Improving a minibinder against a Pseudomonas helix-turn-helix transcriptional regulator

The target is a helix-turn-helix transcriptional regulator from Pseudomonas: MDMIGQMGYGAEDEEEVRSIVLSVQERIRLGRITLGDAVRLLRNDVLKMNQDDFAKQCKISRRTLSQFELGCGNPTMHTVNSVLEQFGLTLCIGRRGDQHMRHNNDRATKID

The starting minibinder is: PLSKKEIERLRKEVAKEYKELFESDDAYVFLIPPGEPNPLGLLLSEEEYNSMTIDEVFEFLRKV

This is the structural model for those sequences.
């Protein structure tokens, strides 16, 4: 069971949550929102948690989380991963553009 | 399995791709599920990466 399934949602709610996560991934990929915006949206729409509670779950300070969501500060990758893993995500760096790294829409390959 | 020589060739290819990416100002952040290939793993150990800030990672990649 992946991270989303471990959040205790029912089947219909789980599908809705996966849709929200995919939408956020696409919006950040297209440059329409920042990384901090993505986390704020996921915290609000998927977890429905305030910053205090979410920061406790990530084991970081609320100030650190607030700075991250606003695009301020310069967090370590450990901190970034602690936040993103709550949604089953991690950060990668690649080429800006329609297709990530020019890998021909890897969703079509399905081969890990 | 890949030989040490093949791994080193891949490291050089990834480093070259990041160098070109930063020279063209095309670098960008993506969010991917855990377990998908992340080329940074060929350039940085997990310990090194986790201790770096975002700015430090970008600076490292700019200079590969």
């Amino acid at each position: 069971m992946d991270m989303i399934g471990q959040m205790g949602y029912g089947a219909e709610d789980e599908e809705e949550v996966r849709s929200i996560v995919l939408s956020v991934q696409e919006r950040i990929r297209l440059g329409r929102i920042t990384l901090g915006d993505a986390v704020r949206l996921l915290r609000n729409d998927v977890l429905k948690m305030n910053q205090d509670d979410f920061a406790k779950q990530c084991k970081i300070s609320r100030r650190t989380l607030s700075q991250f969501e606003l695009g301020c500060g310069n967090p370590t990758m450990h901190t970034v991963n602690s936040v993103l893993e709550q949604f089953g995500l991690t950060l990668c760096i690649g080429r800006r553009g329609d297709q990530h790294m020019r890998h021909n829409n890897d969703r079509a390959t399905k081969i890990d | 399995p890949l030989s040490k020589k093949e791994i080193e060739r891949l490291r050089k290819e990834v480093a070259k791709e990041y160098k070109e990416l930063f020279e063209s100002d095309d670098a960008y952040v993506f969010l991917i599920p855990p377990g998908e290939p992340n080329p940074l793993g060929l350039l940085l150990s997990e310990e090194e990466y986790n201790s770096m800030t975002i700015d430090e990672v970008f600076e490292f990649l700019r200079k590969v």

All structures and binding effects here are predicted by computation, and none has been measured.

Problem 1. In deciding what to keep, should we expect a binder with Asp26→Asn and Phe30→Gly to bind worse than the starting design, our first baseline?

Solution. No, it should bind about the same, so the baseline stays. Loop residue 26 loses its charge and its salt bridge to target Arg95. In the binder's strand, glycine removes the ring that lies against target Arg29, Gly94 and Arg95. The backbone hydrogen bonds to target Arg96 and Cys92 survive, which may explain the tolerance.

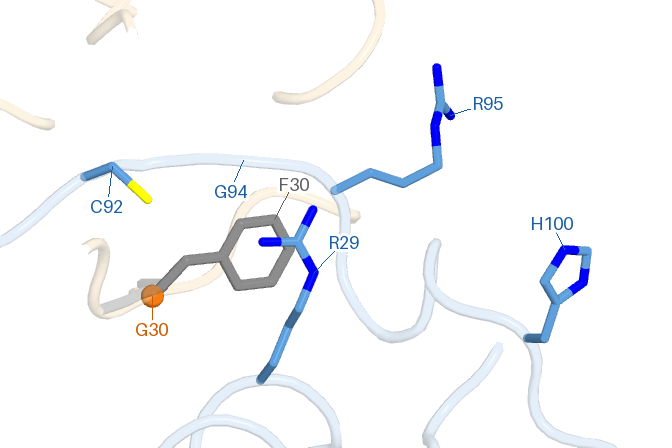
Phe30→Gly is shown with the old side chain gray, the new residue orange, and target residues including Arg29, Cys92 and Arg95 blue. The close-ups each come from a single predicted structure, whose polar contacts are dashed; the text counts only contacts that most of the models share.

Problem 2. Is tighter or looser binding predicted after Asp55→Glu?

Solution. Neither, really, and Asp55 stays. In the binder's fourth helix, aspartate hydrogen-bonds to target Asn74, whereas the longer glutamate only grazes it. Those bonds therefore seem dispensable.

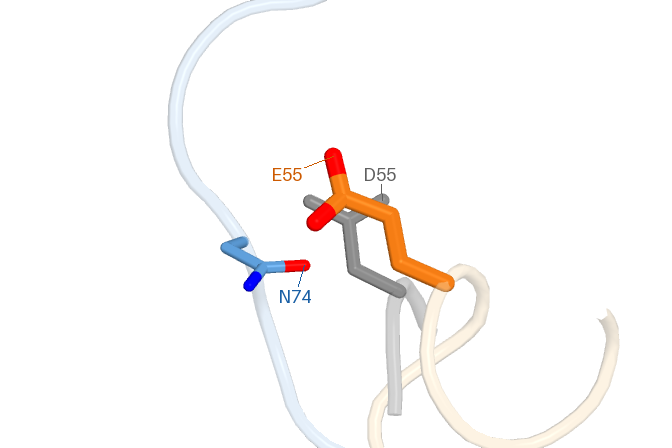
Asp55→Glu is shown beside target Asn74.

Problem 3. Are Phe30→His and Met52→Tyr predicted to enhance binding?

Solution. Yes, and this design becomes the baseline. Histidine keeps a flat ring against target Arg29 and Gly94 but carries polar nitrogens, and it adds hydrogen bonds to the target backbone at Arg95, Asp98 and His100. Loop residue 52 keeps its backbone bond to target Met77. The new bonds offer a plausible reason, though neither substitution is tested alone.

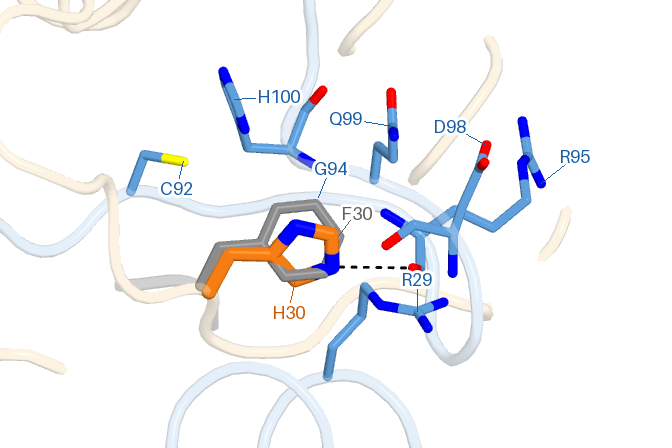
Phe30→His is shown among target Arg29, Cys92, Arg95, Asp98 and His100.

Problem 4. Is the design with Leu2→Ile and Phe22→Leu expected to bind worse than the baseline?

Solution. No, they are comparable, and neither substitution is kept. Near the binder's N-terminus, Ile2 gains contact with target Ala108. In the first helix, the smaller Leu22 loses the contact phenylalanine makes with target Ile93. The effects may cancel, or both may be minor.

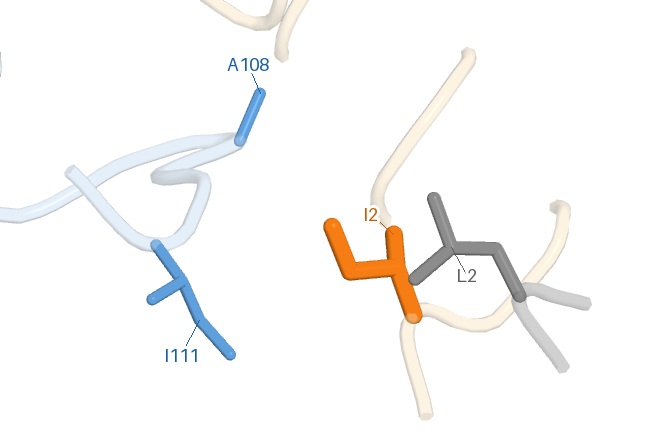
Leu2→Ile is shown with target Ala108 and Ile111.

Problem 5. Should we expect Pro34→Ser to weaken binding?

Solution. No, it should bind better, and Ser34 joins the baseline. Proline in this binder loop merely rests against target Gly88. Serine makes a backbone-to-backbone hydrogen bond there, with further bonds to target Gly88, Leu89 and Thr90. Proline lacks a backbone NH, so supplying one probably extends the pairing along the target's strand.

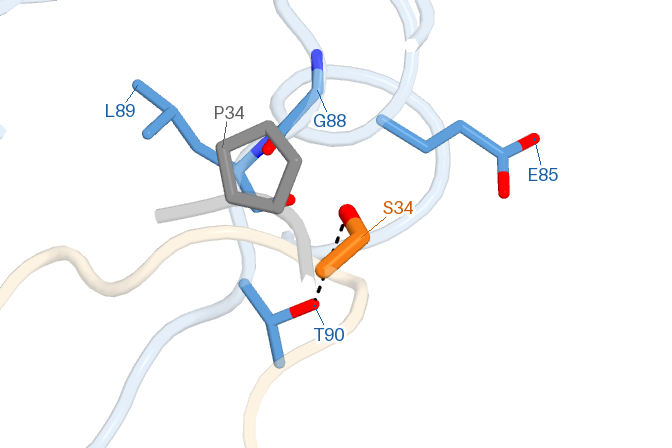
Pro34→Ser is shown near target Gly88, Leu89 and Thr90, with the old binder laid onto the new pose.

Problem 6. Is modelled binding tighter or looser after Glu17→Lys and Ala27→Tyr?

Solution. Far looser, so both are discarded. In the binder's strand, the small Ala27 sits lightly by target Ile93 and Gly94, while tyrosine engages target Arg95 and Arg96. The binder shifts, and its first helix loses the contacts from Tyr18 to target Ile93 and from Leu21 to target Gly94. Lys17 reverses a charge on that helix and loses a faint contact with target Ile111. Bulk at position 27 may force the shift, but the charge reversal could contribute.

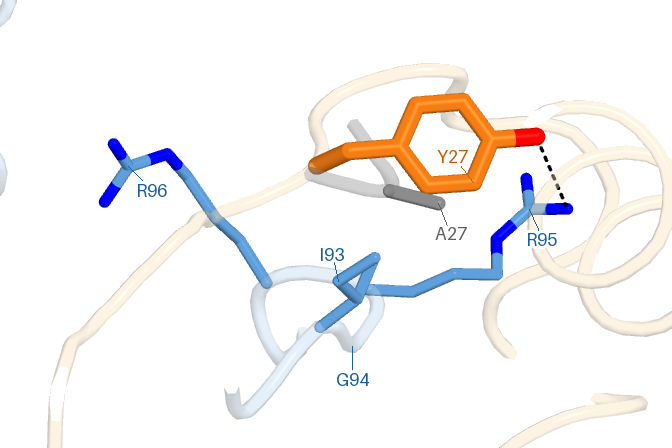
Ala27→Tyr is shown alongside target Ile93, Gly94, Arg95 and Arg96.

Problem 7. Do Asn38→Ile and Asn50→Leu enhance predicted binding?

Solution. No, they reduce it, and both asparagines stay. Binder loop residue 38 still touches target Cys92 but loses its hydrogen bond to the backbone of target Leu91. In the third helix, Leu50 preserves the contacts with target His78. Bonds from Ser34 to target Thr90 and from Tyr49 to target Asn81 also disappear. Losing the polar amide at 38 is a plausible cause, though not an isolated one.

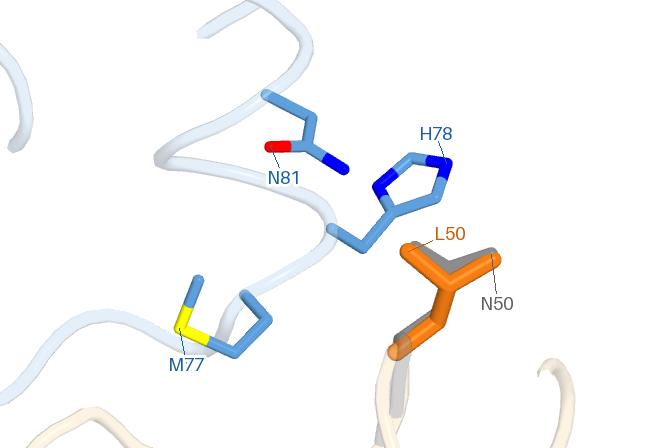
Asn50→Leu is shown with target Met77, His78 and Asn81.

Problem 8. Is the Glu17→Asp design predicted to bind worse than the baseline?

Solution. No, the two are comparable, and Glu17 stays. Shortening this first-helix side chain preserves its charge and removes only a glancing contact with target Ile111.

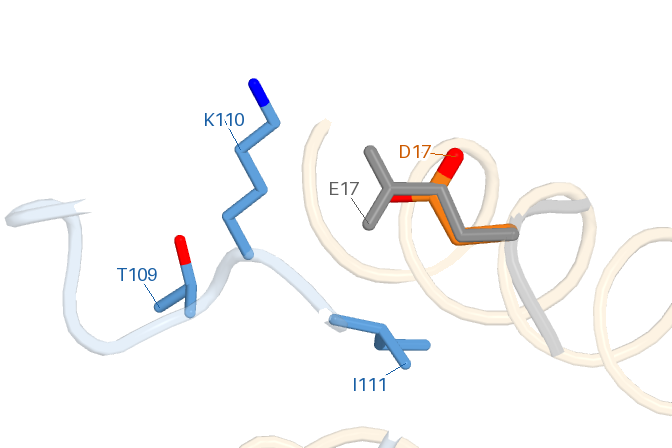
Glu17→Asp is shown with target Thr109, Lys110 and Ile111.

Problem 9. In choosing what to keep, should we expect worse binding from Val14→Ile with Tyr18→His?

Solution. Yes, far worse, and the baseline stands. Both lie in the binder's first helix. Position 14 loses a marginal contact with target Ile111, while His18, like tyrosine, touches target Ile93 and bonds to its backbone. Elsewhere, some contacts with target Thr90, Cys92 and Arg95 lapse. These modest changes do not explain so large a drop.

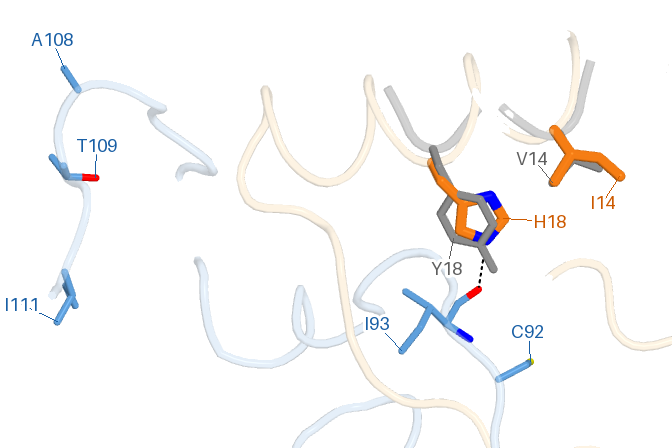
Tyr18→His and Val14→Ile are shown with target Cys92, Ile93 and Ile111.

Problem 10. Should binding be tighter or looser after Asp26→Glu?

Solution. Neither is predicted, so Asp26 stays. The longer acid in this binder loop preserves the salt bridge to target Arg95 and the backbone bond to target Arg96. Its extra reach appears to add nothing.

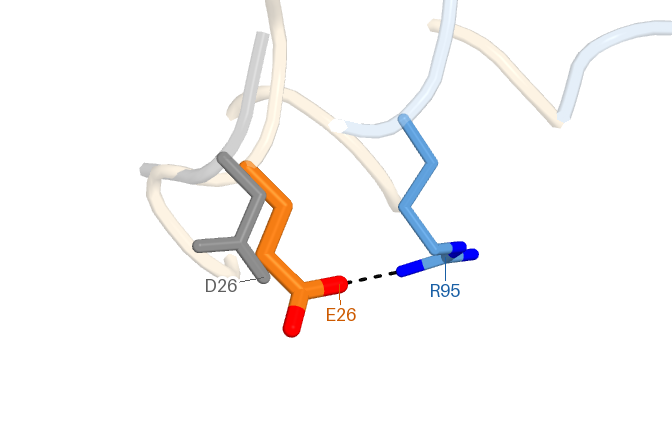
Asp26→Glu is shown beside target Arg95.

Problem 11. Do Glu17→Asp and Ser51→Ala enhance computed binding?

Solution. No, it is essentially unaltered, and neither is kept. Asp17 again loses the faint contact with target Ile111. In the binder's third helix, residue 51 only brushes target Thr76, with or without its hydroxyl.

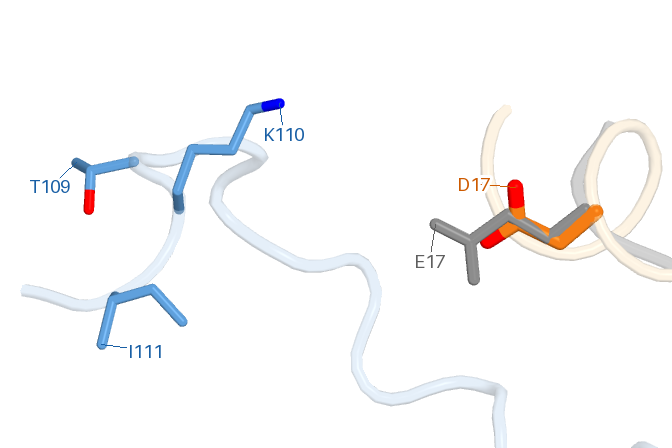
Glu17→Asp is shown near target Thr109, Lys110 and Ile111.

Problem 12. Is the design with Tyr18→Trp and Leu40→Val predicted to bind worse than the baseline?

Solution. Yes, far worse, and it is dropped. The larger Trp18 retains tyrosine's contact and hydrogen bond with target Ile93. In the binder's second helix, the shorter Val40 loses leucine's light contact with target Leu91, Cys92 and Ile93. The contacts leave the size of the loss unexplained. Both designs that replace Tyr18 fare badly, suggesting a need for its particular shape, but each carries another substitution.

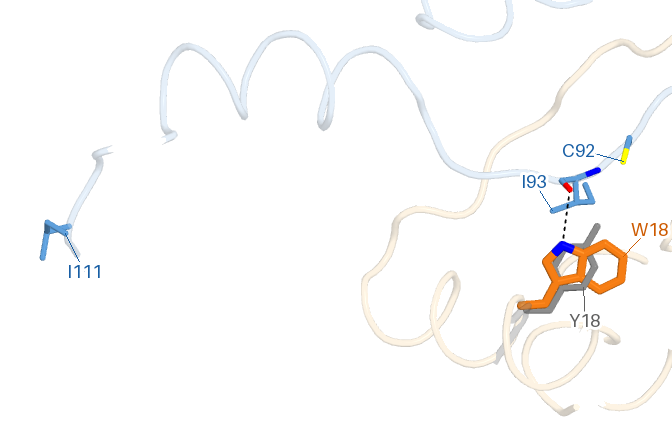
Tyr18→Trp is shown with target Cys92, Ile93 and Ile111.

Problem 13. Should we expect the Tyr28→Gln design to bind less well than the baseline?

Solution. No, about equally well, and Tyr28 stays. This binder strand residue trades contacts with target Ile28 and Gly31 for contact with target Arg29, while still touching target Arg96. Its backbone bond to target Gly94 persists and may matter more than the ring.

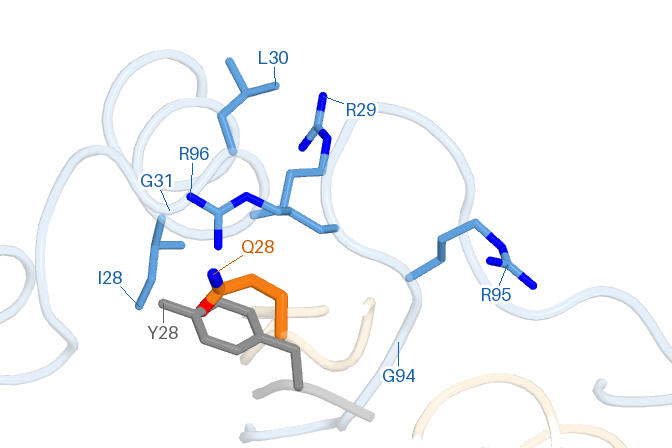
Tyr28→Gln is shown among target Ile28, Arg29, Gly31, Gly94 and Arg96.

Problem 14. Is predicted binding tighter or looser after Tyr49→His and Thr53→Ser?

Solution. Neither, and the baseline holds. In the binder's third helix, the shorter His49 still meets target Met77 but lacks tyrosine's hydrogen bonds to target Asn81 and Leu91. Loop residue 53 exchanges close contact with target Asn74 and Pro75 for a hydrogen bond to that asparagine. Tyrosine's bonds may be offset, or simply worth little.

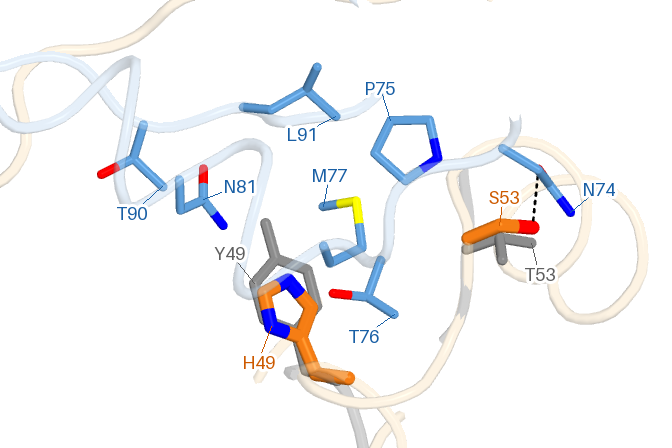
Thr53→Ser and Tyr49→His are shown with target Asn74, Pro75, Met77, Asn81 and Leu91.

Problem 15. Are Glu17→Ala and Ile54→Phe expected to enhance binding?

Solution. No, it should be unaltered, so neither is kept. Ala17 gives up the slight contact with target Ile111. In the binder's fourth helix, Phe54 leaves target Val80 and reaches target Pro75 and Met77 while still touching target Leu91. It gains backbone hydrogen bonds as binder Tyr49 loses its bonds. This hydrophobic patch seems to accept either side chain.

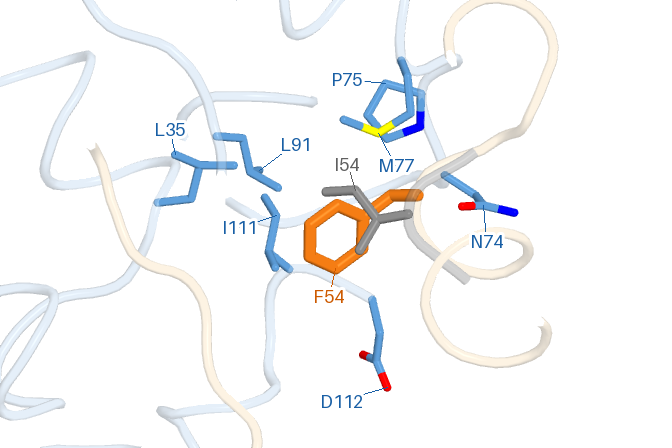
Ile54→Phe is shown among target Asn74, Pro75, Met77 and Leu91.

Problem 16. Is modelled binding worse than the baseline's with Tyr49→Leu and Ser51→Thr?

Solution. No, it is better, and both enter the baseline. Leu49 gives up the hydrogen bonds to target Asn81 and Leu91 and only skims target Met77 and His78. Thr51, like serine, hardly meets target Thr76. Meanwhile, binder Leu40 settles against target Ile93. That contact also appears in Problem 14 without benefit, so the contacts do not readily explain the gain, and neither substitution can take sole credit.

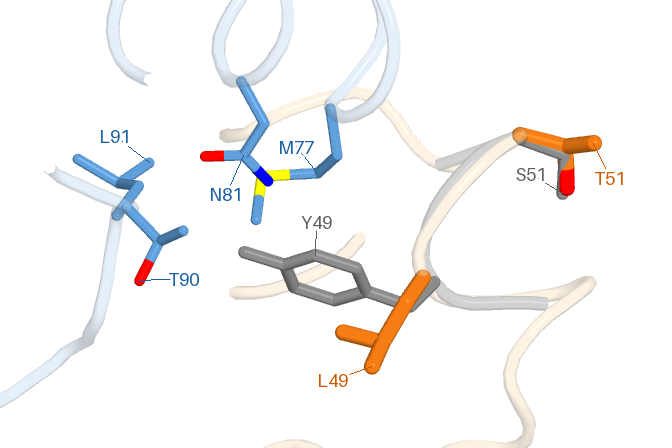
Tyr49→Leu and Ser51→Thr are shown with target Met77, Asn81, Thr90 and Leu91.

Problem 17. In weighing Ser34→Ile, should we expect worse binding than the baseline's?

Solution. No, about the same, and Ser34 stays. Isoleucine replaces serine's side-chain hydrogen bonds with contacts against target Glu85, Gly88 and Leu89, and keeps the backbone bond to target Gly88. This supports the inference that the advantage over proline comes from the backbone NH.

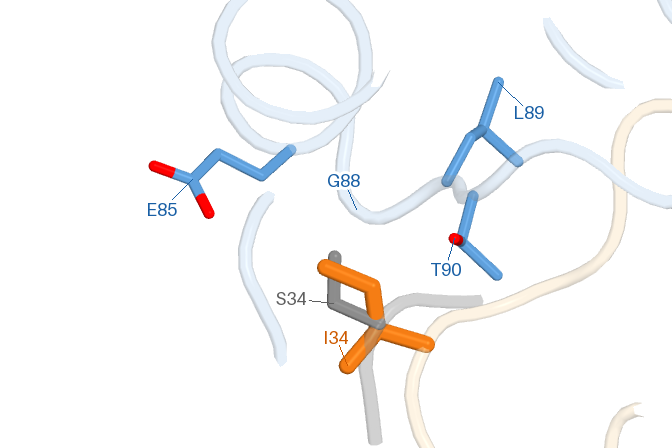
Ser34→Ile is shown beside target Glu85, Gly88, Leu89 and Thr90.

The best design carries Phe30→His, Pro34→Ser, Tyr49→Leu, Ser51→Thr and Met52→Tyr. It is predicted to bind far better than the starting design, and its interface is modelled with confidence.

Its sequence is: PLSKKEIERLRKEVAKEYKELFESDDAYVHLIPSGEPNPLGLLLSEEELNTYTIDEVFEFLRKV

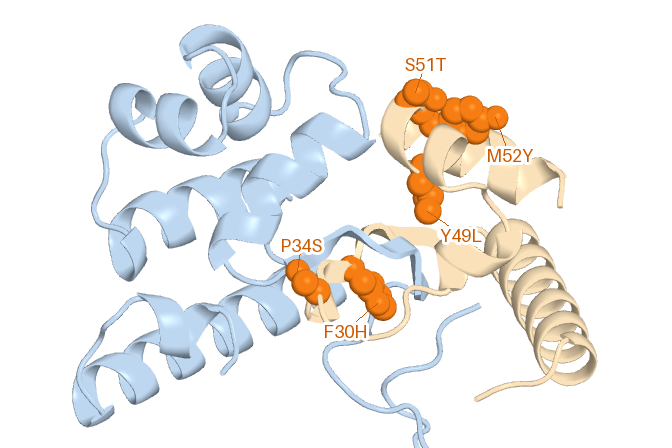
The whole final complex is shown with the target pale blue, the binder pale orange, and side chains that differ from the start as orange spheres.

The predictions favor a binder whose residues 26 to 34 pair, backbone to backbone, with the target from Gly88 to Arg96. Position 34 appears to need a backbone NH, which serine and isoleucine both supply. A polar ring, histidine, is favored at 30, at least together with Tyr52. The side chains at 26 and 28 tolerate the changes tried.

Around that pairing, the models favor hydrophobic cover. Binder Tyr18, Phe22, Leu40, Phe58 and Leu61 surround target Ile93, while binder Val29, Leu31, Ile54 and Val57 cover a surface including target Ile28, Met77, Val80 and Leu91. Position 54 accepts isoleucine or phenylalanine, and Leu49 with Thr51 is preferred despite the loss of tyrosine's hydrogen bonds.

The warnings all come from paired substitutions, so individual blame is uncertain. The predictions argue against a bulky residue at 27 combined with lysine at 17, against making both Asn38 and Asn50 hydrophobic, and against replacing Tyr18 along with Val14 or Leu40. They favor keeping position 27 small, position 38 polar and position 18 a tyrosine.